# Editing a nanobody against a Cellvibrionales Nudix hydrolase domain-containing protein

The target is a Nudix hydrolase domain-containing protein from Cellvibrionales.

Target sequence: MKNLSTKHYKTARCILYAEDKFLLAIHHHAKAKSKGKWGLPGGRTESGEHLEDTVRRELTEELKIHVGDLHKIGDYPHNDRWHRIYGAECHGQIQSFDRKELQEIAWYSLDQVFGLHESHQLHAGWEYAAMCEFERILNPVELI

Starting nanobody, numbered sequentially along the chain: EVQLVESGGGLVQAGGSLRLSCVASGISSWDGILAWYRQPPGNERDWVATIYNSLTAYADSVKGRFTVSRDNAKNTLYLQMNSLEPEDTATYYCWDLNRDIWGQGTLVTVSS

This is the structural model for those sequences.
Amino acid sequence: MKNLSTKHYKTARCILYAEDKFLLAIHHHAKAKSKGKWGLPGGRTESGEHLEDTVRRELTEELKIHVGDLHKIGDYPHNDRWHRIYGAECHGQIQSFDRKELQEIAWYSLDQVFGLHESHQLHAGWEYAAMCEFERILNPVELI
Amino acid sequence: EVQLVESGGGLVQAGGSLRLSCVASGISSWDGILAWYRQPPGNERDWVATIYNSLTAYADSVKGRFTVSRDNAKNTLYLQMNSLEPEDTATYYCWDLNRDIWGQGTLVTVSS
Repeated sequence: MKNLSTKHYKTARCILYAEDKFLLAIHHHAKAKSKGKWGLPGGRTESGEHLEDTVRRELTEELKIHVGDLHKIGDYPHNDRWHRIYGAECHGQIQSFDRKELQEIAWYSLDQVFGLHESHQLHAGWEYAAMCEFERILNPVELI
Repeated sequence: EVQLVESGGGLVQAGGSLRLSCVASGISSWDGILAWYRQPPGNERDWVATIYNSLTAYADSVKGRFTVSRDNAKNTLYLQMNSLEPEDTATYYCWDLNRDIWGQGTLVTVSS
């Protein structure tokens, strides 16, 4: 029996974009089926915290960065939780990351992320589609 | 090939209601994560609602007024829109997130 709605905390995660690439990370504490898979930086909300503040705090903690505007992508389900997904442009280089939280980080082009998607190496499975939507937001040329 | 087709848009007075439909063709069982988005004229596409099985999530601007649902027997996704406001004017799109397939959109115009 699954319950994704009433008693579960929300998680906030961020698609970071720079120079036609997207940041992915491997978190140390992933469940067995997601162990070693690439996912988005972010984490669980703390009591009384707004979702945007959650993602800004997690980016500071995990990646030592600050971002400007957050673009709301949507709420997507994974592991019995709703995940609020934001997108942000990353204007500086990531100089270091918290090795207690993250095993690895890497910048991937959208084509490379698709390769990870097709080989089942993405943590939640919707990361590629969410990145496609963020890219459409950043480049809003109509394709009629 | 899988195609999504939205319908049910039109002109409606503020305070009115519309029901949008999105029918998937070329597939025998339409499952996974489905969503509604909208693009107001001259603006960015905005997330409206997500449905996964029977579970739903909504943007704050539509919560309590819009209801997303699905009919698995008809491979159809629905958006019931109540208490419409002029700010709801947009082209509404359905999205199959797992396949990254979008419909062509259906225009909703809410007049005051």

Every structure and binding outcome here is predicted rather than measured.

## 1. Leu55 to Met and Ala57 to Ser

In the binder's CDR2, Leu55 rests against target Leu4 and Trp82, and Ala57 against target Asp75 and Trp82. Introducing both edits is predicted to raise binding greatly. Met55 lies along target Asp80, Arg81 and Trp82, while Ser57 keeps alanine's contacts and adds a hydrogen bond to Asp75. The flexible methionine, the new hydroxyl or both may be responsible. This candidate becomes the parent sequence.

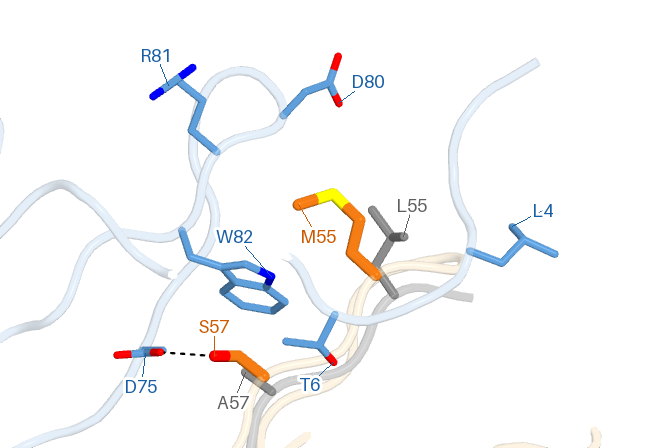
Leu55 to Met and Ala57 to Ser near target Asp75, Asp80, Arg81 and Trp82, with old side chains gray, new ones orange and target residues blue. These views use one predicted model apiece and draw its polar contacts as dashes; the text follows the consensus of the predictions, so the two can differ.

## 2. Ile51 to Phe and Tyr52 to Gly

Also in CDR2, Ile51 grazes target Trp82 and Tyr52 leans on target Pro77. This variant is modelled as a far weaker binder than the parent sequence, which is kept. No reliable binding pose emerges. Lost ring packing against proline or crowding by phenylalanine could be the cause.

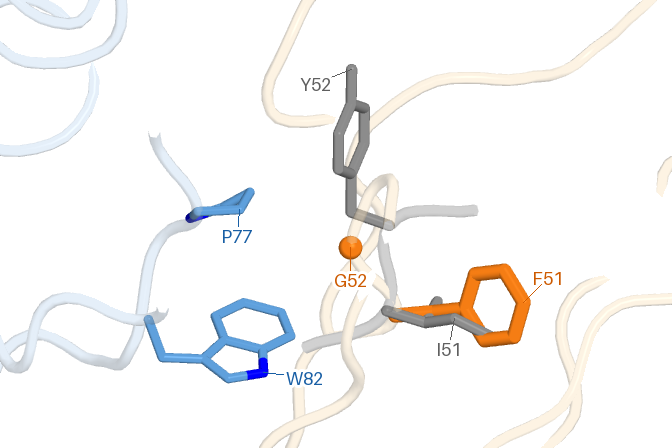
Ile51 to Phe and Tyr52 to Gly, laid onto the parent's pose beside target Pro77 and Trp82.

## 3. Leu97 to Phe

Leu97 in CDR3 nestles against target Tyr76, Trp126 and Ala129. If phenylalanine is introduced, the predicted verdict is severe impairment, so leucine stays. Phe97 retains only Tyr76, the pose shifts, and binder Arg45 loses a salt bridge to target Glu133. The rigid ring probably fits this hydrophobic patch poorly.

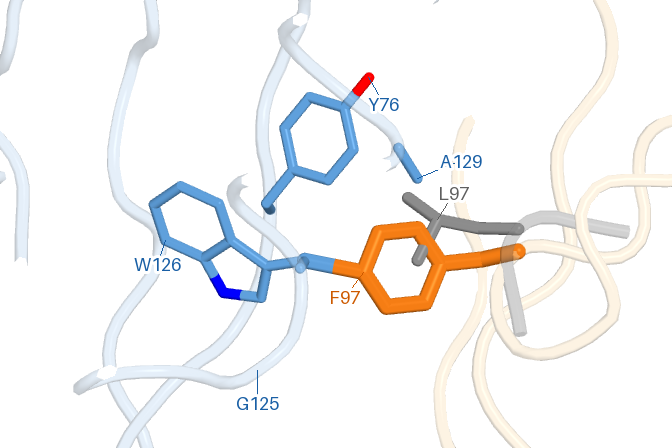
Leu97 to Phe beside target Tyr76, Trp126 and Ala129.

## 4. Tyr58 to Asn

Tyr58 in CDR2 only brushes target Arg84. The computed binding outlook is strongly negative, and the edit is dropped. Asn58 makes no lasting target contact. So small a loss does not explain the result; tyrosine may instead support the binder's own structure.

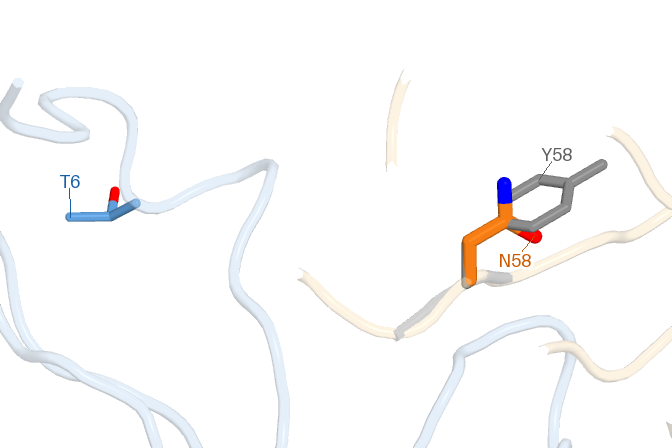
Tyr58 to Asn with target Thr6.

## 5. Thr50 to Ser and Ile51 to Val

Thr50 in CDR2 hydrogen-bonds to the backbone of target Asp75 and meets target Trp82, which binder Ile51 skims. Introducing the pair is expected to lower binding sharply, so the parent sequence stands. The smaller residues keep these contacts, but binder Tyr37 loses its hydrogen bond to target Tyr76. Trimming the side chains may loosen packing that aligns the wider interface.

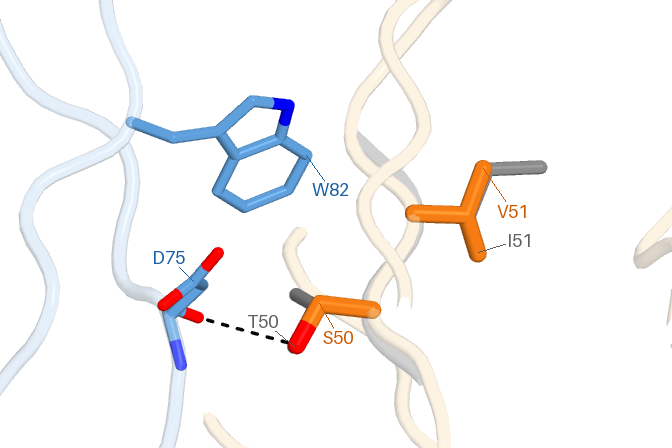
Thr50 to Ser and Ile51 to Val beside target Asp75 and Trp82.

## 6. Tyr58 to Thr and Trp95 to Val

Binder Tyr58 just reaches target Arg84, while Trp95 in CDR3 presses on target Tyr76, Ala129 and Glu133. The variant is predicted to bind much more weakly than the parent sequence and is set aside. Neither new residue holds a target contact. Binder Tyr37 loses its bond to target Tyr76, and binder Leu97 leaves target Trp126 and Ala129. Removing either ring could contribute.

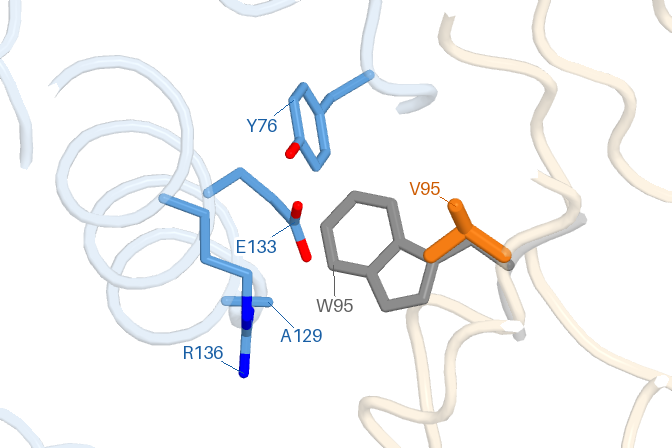
Trp95 to Val near target Tyr76, Ala129 and Glu133.

## 7. Thr50 to Val and Tyr58 to Asn

Binder Thr50 engages the target's Asp75 backbone and Trp82, and binder Tyr58 grazes target Arg84. With both edits, the computed verdict is severe impairment, and neither is kept. The candidate has no dependable pose. Valine lacks threonine's hydrogen-bonding hydroxyl, but Asn58 is damaging alone, so valine's share is unknown.

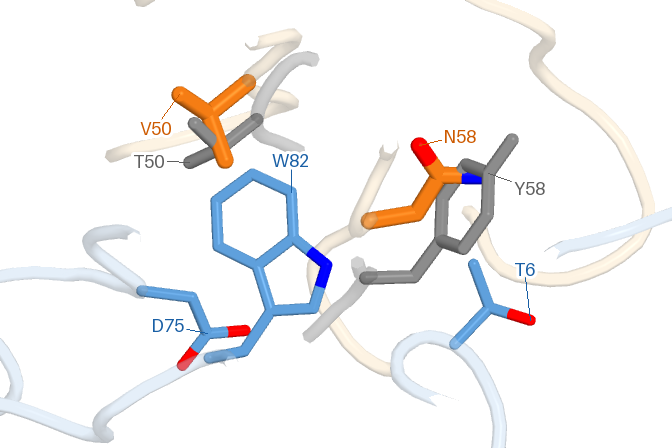
Thr50 to Val and Tyr58 to Asn with target Thr6, Asp75 and Trp82.

## 8. Asp100 to Leu

Asp100 in CDR3 forms a salt bridge with target Arg136. The predicted binding outlook is positive. Leu100 settles against target Tyr128 and Ala129, although binder Trp95 loses its packing on target Tyr76, and binder Leu97 on target Trp126. Burying nonpolar surface is probably worth more here than an ion pair competing with water. This candidate becomes the parent sequence.

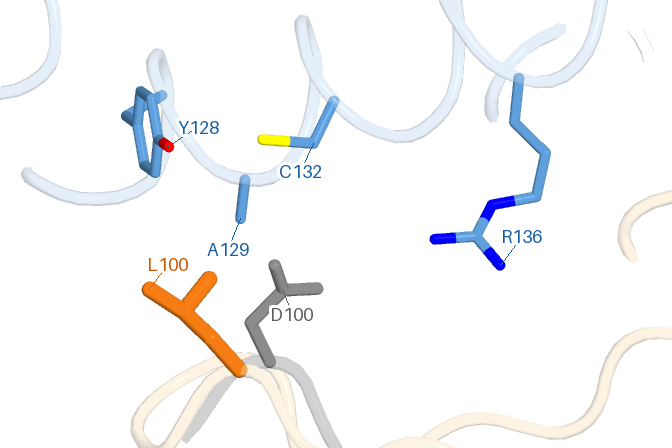
Asp100 to Leu among target Tyr128, Ala129, Cys132 and Arg136.

## 9. Thr56 to His and Ser57 to Gly

In CDR2, the Thr56 backbone hydrogen-bonds to target Trp82, while Ser57 bonds to target Asp75 and touches both. Introducing these edits is predicted to lower binding steeply, and they are discarded. The binder cannot be placed with confidence. Glycine removes the hydroxyl and may slacken the backbone, though histidine's effect cannot be separated.

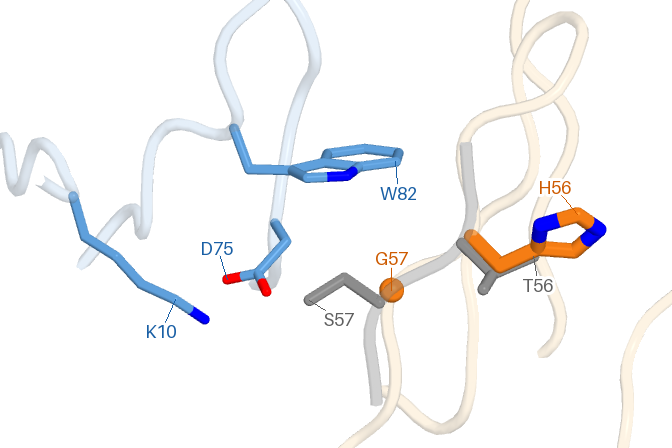
Thr56 to His and Ser57 to Gly near target Lys10, Asp75 and Trp82.

## 10. Met55 to Leu and Ser57 to Gly

Binder Met55 spans target Asp80, Arg81 and Trp82, and binder Ser57 engages target Asp75 and Trp82. This variant is computed to be a far weaker binder, so the parent sequence remains. Again the pose is uncertain. Suspicion falls on Gly57, shared with the previous candidate, although it is not tested alone.

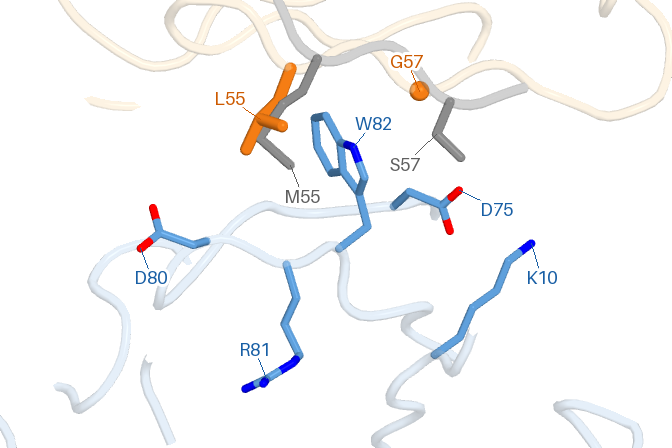
Met55 to Leu and Ser57 to Gly beside target Asp75, Asp80, Arg81 and Trp82.

## 11. Trp95 to Gln and Leu97 to Ile

In CDR3, Trp95 now only skims target Tyr76 and Ala129, while Leu97 rests on that same tyrosine. If both edits are introduced, the predicted verdict is improvement. Gln95 has no persistent target contact and Ile97 keeps Tyr76, so the contacts leave the gain unexplained. Shedding an underused ring or reshaping the aliphatic side chain may ease the fit. Both edits join the parent sequence.

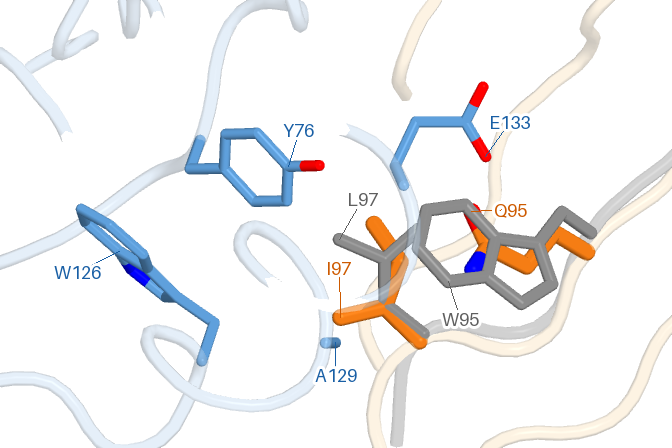
Trp95 to Gln and Leu97 to Ile near target Tyr76, Trp126, Ala129 and Glu133.

## 12. Met55 to Leu and Leu100 to Val

Binder Met55 covers target Asp80, Arg81 and Trp82, and binder Leu100 meets target Tyr128 and Ala129. The modelled binding outlook is negative, leaving the parent sequence unchanged. Leu55 reaches only Trp82, while Val100 keeps both partners. Elsewhere, binder Arg45 gains a salt bridge to target Glu133, and binder Trp47 and Trp102 pick up target Ile73 and Cys132, respectively. Shorter reach at either edited position may outweigh these additions.

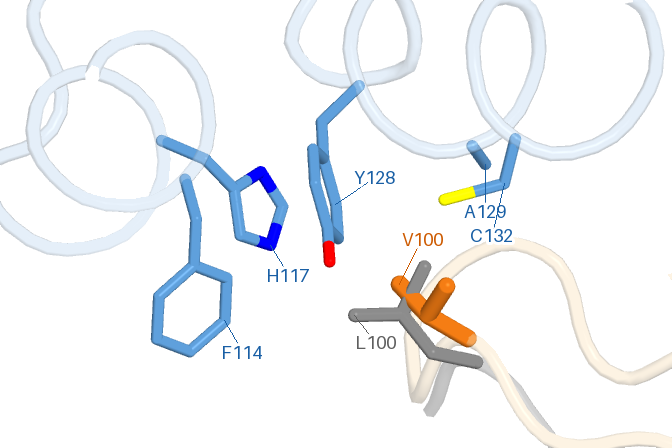
Leu100 to Val near target Tyr128, Ala129 and Cys132.

## 13. Ile97 to Trp

Binder Ile97 sits against target Tyr76. Introducing tryptophan is expected to lower binding greatly, so isoleucine stays. Trp97 contacts target Tyr76, Trp126 and Ala129, and target Glu133 gains a salt bridge from binder Arg45 and hydrogen bonds from binder Gln95 and Trp102. These extra contacts do not account for the decline; as with phenylalanine, aromatic bulk may strain the fit.

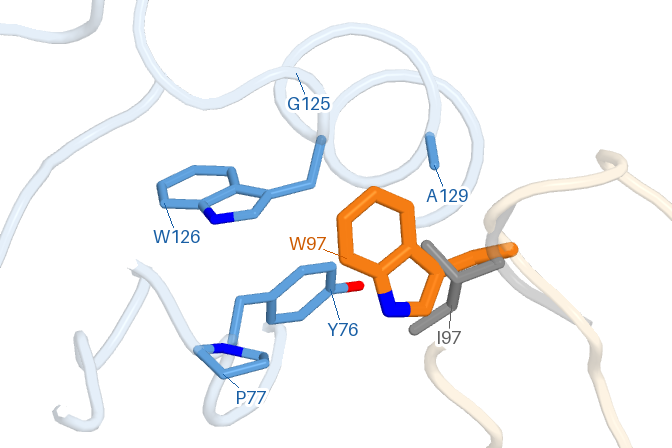
Ile97 to Trp beside target Tyr76, Trp126 and Ala129.

## 14. Asn53 to Asp and Met55 to Leu

In CDR2, Asn53 has no stable target partner, while Met55 lies along target Asp80, Arg81 and Trp82. The variant is a weaker predicted binder than the parent sequence and is not adopted. Asp53 remains unengaged, Leu55 meets target Leu4 and Trp82, and binder Trp102 gains a hydrogen bond to target Glu133. Losing methionine's reach is a plausible cause, though the added charge may also matter.

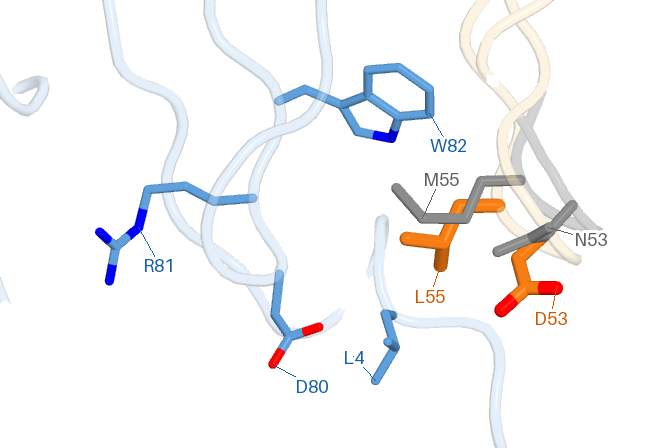
Asn53 to Asp and Met55 to Leu near target Leu4, Asp80, Arg81 and Trp82.

## 15. Ile33 to Ser and Tyr58 to Leu

Ile33 in CDR1 leans on target Pro77, and binder Tyr58 brushes target Arg84. With both edits, the computed verdict is severe impairment, and the parent sequence is retained. Ser33 still touches Pro77, Leu58 holds no target contact, and binder Arg45 gains a salt bridge to target Glu133. Serine may cover proline less well, but losing Tyr58 could suffice.

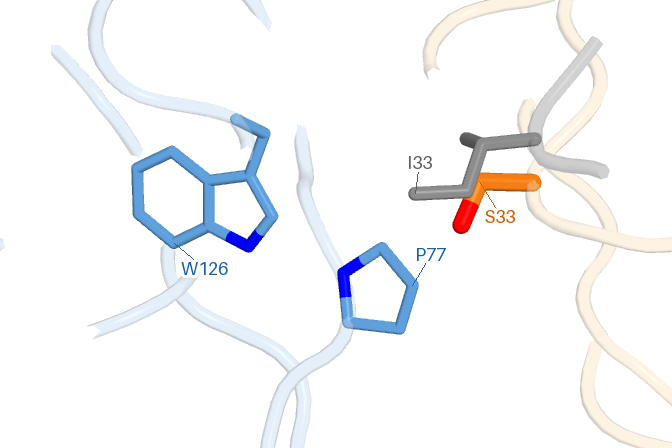
Ile33 to Ser beside target Pro77 and Trp126.

## What the target wants from a binder

The best design is candidate 11: EVQLVESGGGLVQAGGSLRLSCVASGISSWDGILAWYRQPPGNERDWVATIYNSMTSYADSVKGRFTVSRDNAKNTLYLQMNSLEPEDTATYYCQDINRLIWGQGTLVTVSS

It carries Leu55 to Met, Ala57 to Ser, Trp95 to Gln, Leu97 to Ile and Asp100 to Leu. Its interface is confidently modelled, and its predicted binding far exceeds that of the starting nanobody.

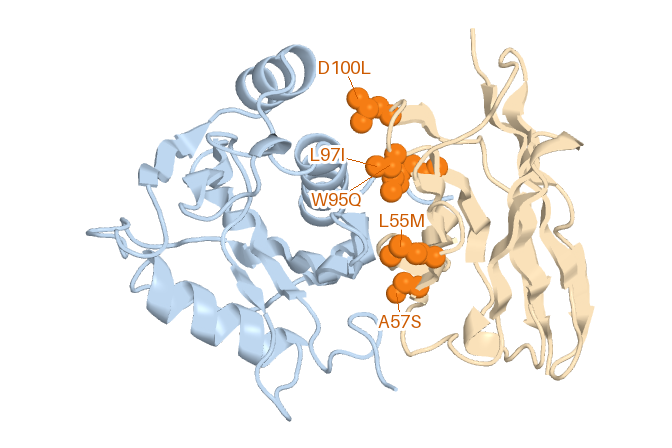
The final complex, with the target pale blue, the binder pale orange and side chains that differ from the start as orange spheres.

Along the target strands bearing Asp75 and Trp82, the predictions favor hydrogen bonds from binder Thr50, Ser57 and the Thr56 backbone, together with a long, flexible Met55. In CDR3 they favor aliphatic side chains: Ile97 against target Tyr76, paired with Gln95, and Leu100 against target Tyr128 and Ala129, even at the cost of a salt bridge.

Binder Ile33 and Tyr52 cover target Pro77. The unedited framework also carries the interface: Tyr37 hydrogen-bonds to the target's Ile73 backbone and Tyr76, Trp47 lies over target Gly74 and Asp75, and Trp102 meets target Glu133.

The predictions disfavor aromatic bulk at binder position 97 and replacing Tyr58, despite its slight target contact. On the weaker evidence of paired edits, they also disfavor glycine at 52 or 57, leucine at 55, and changes to Thr50 and Ile51.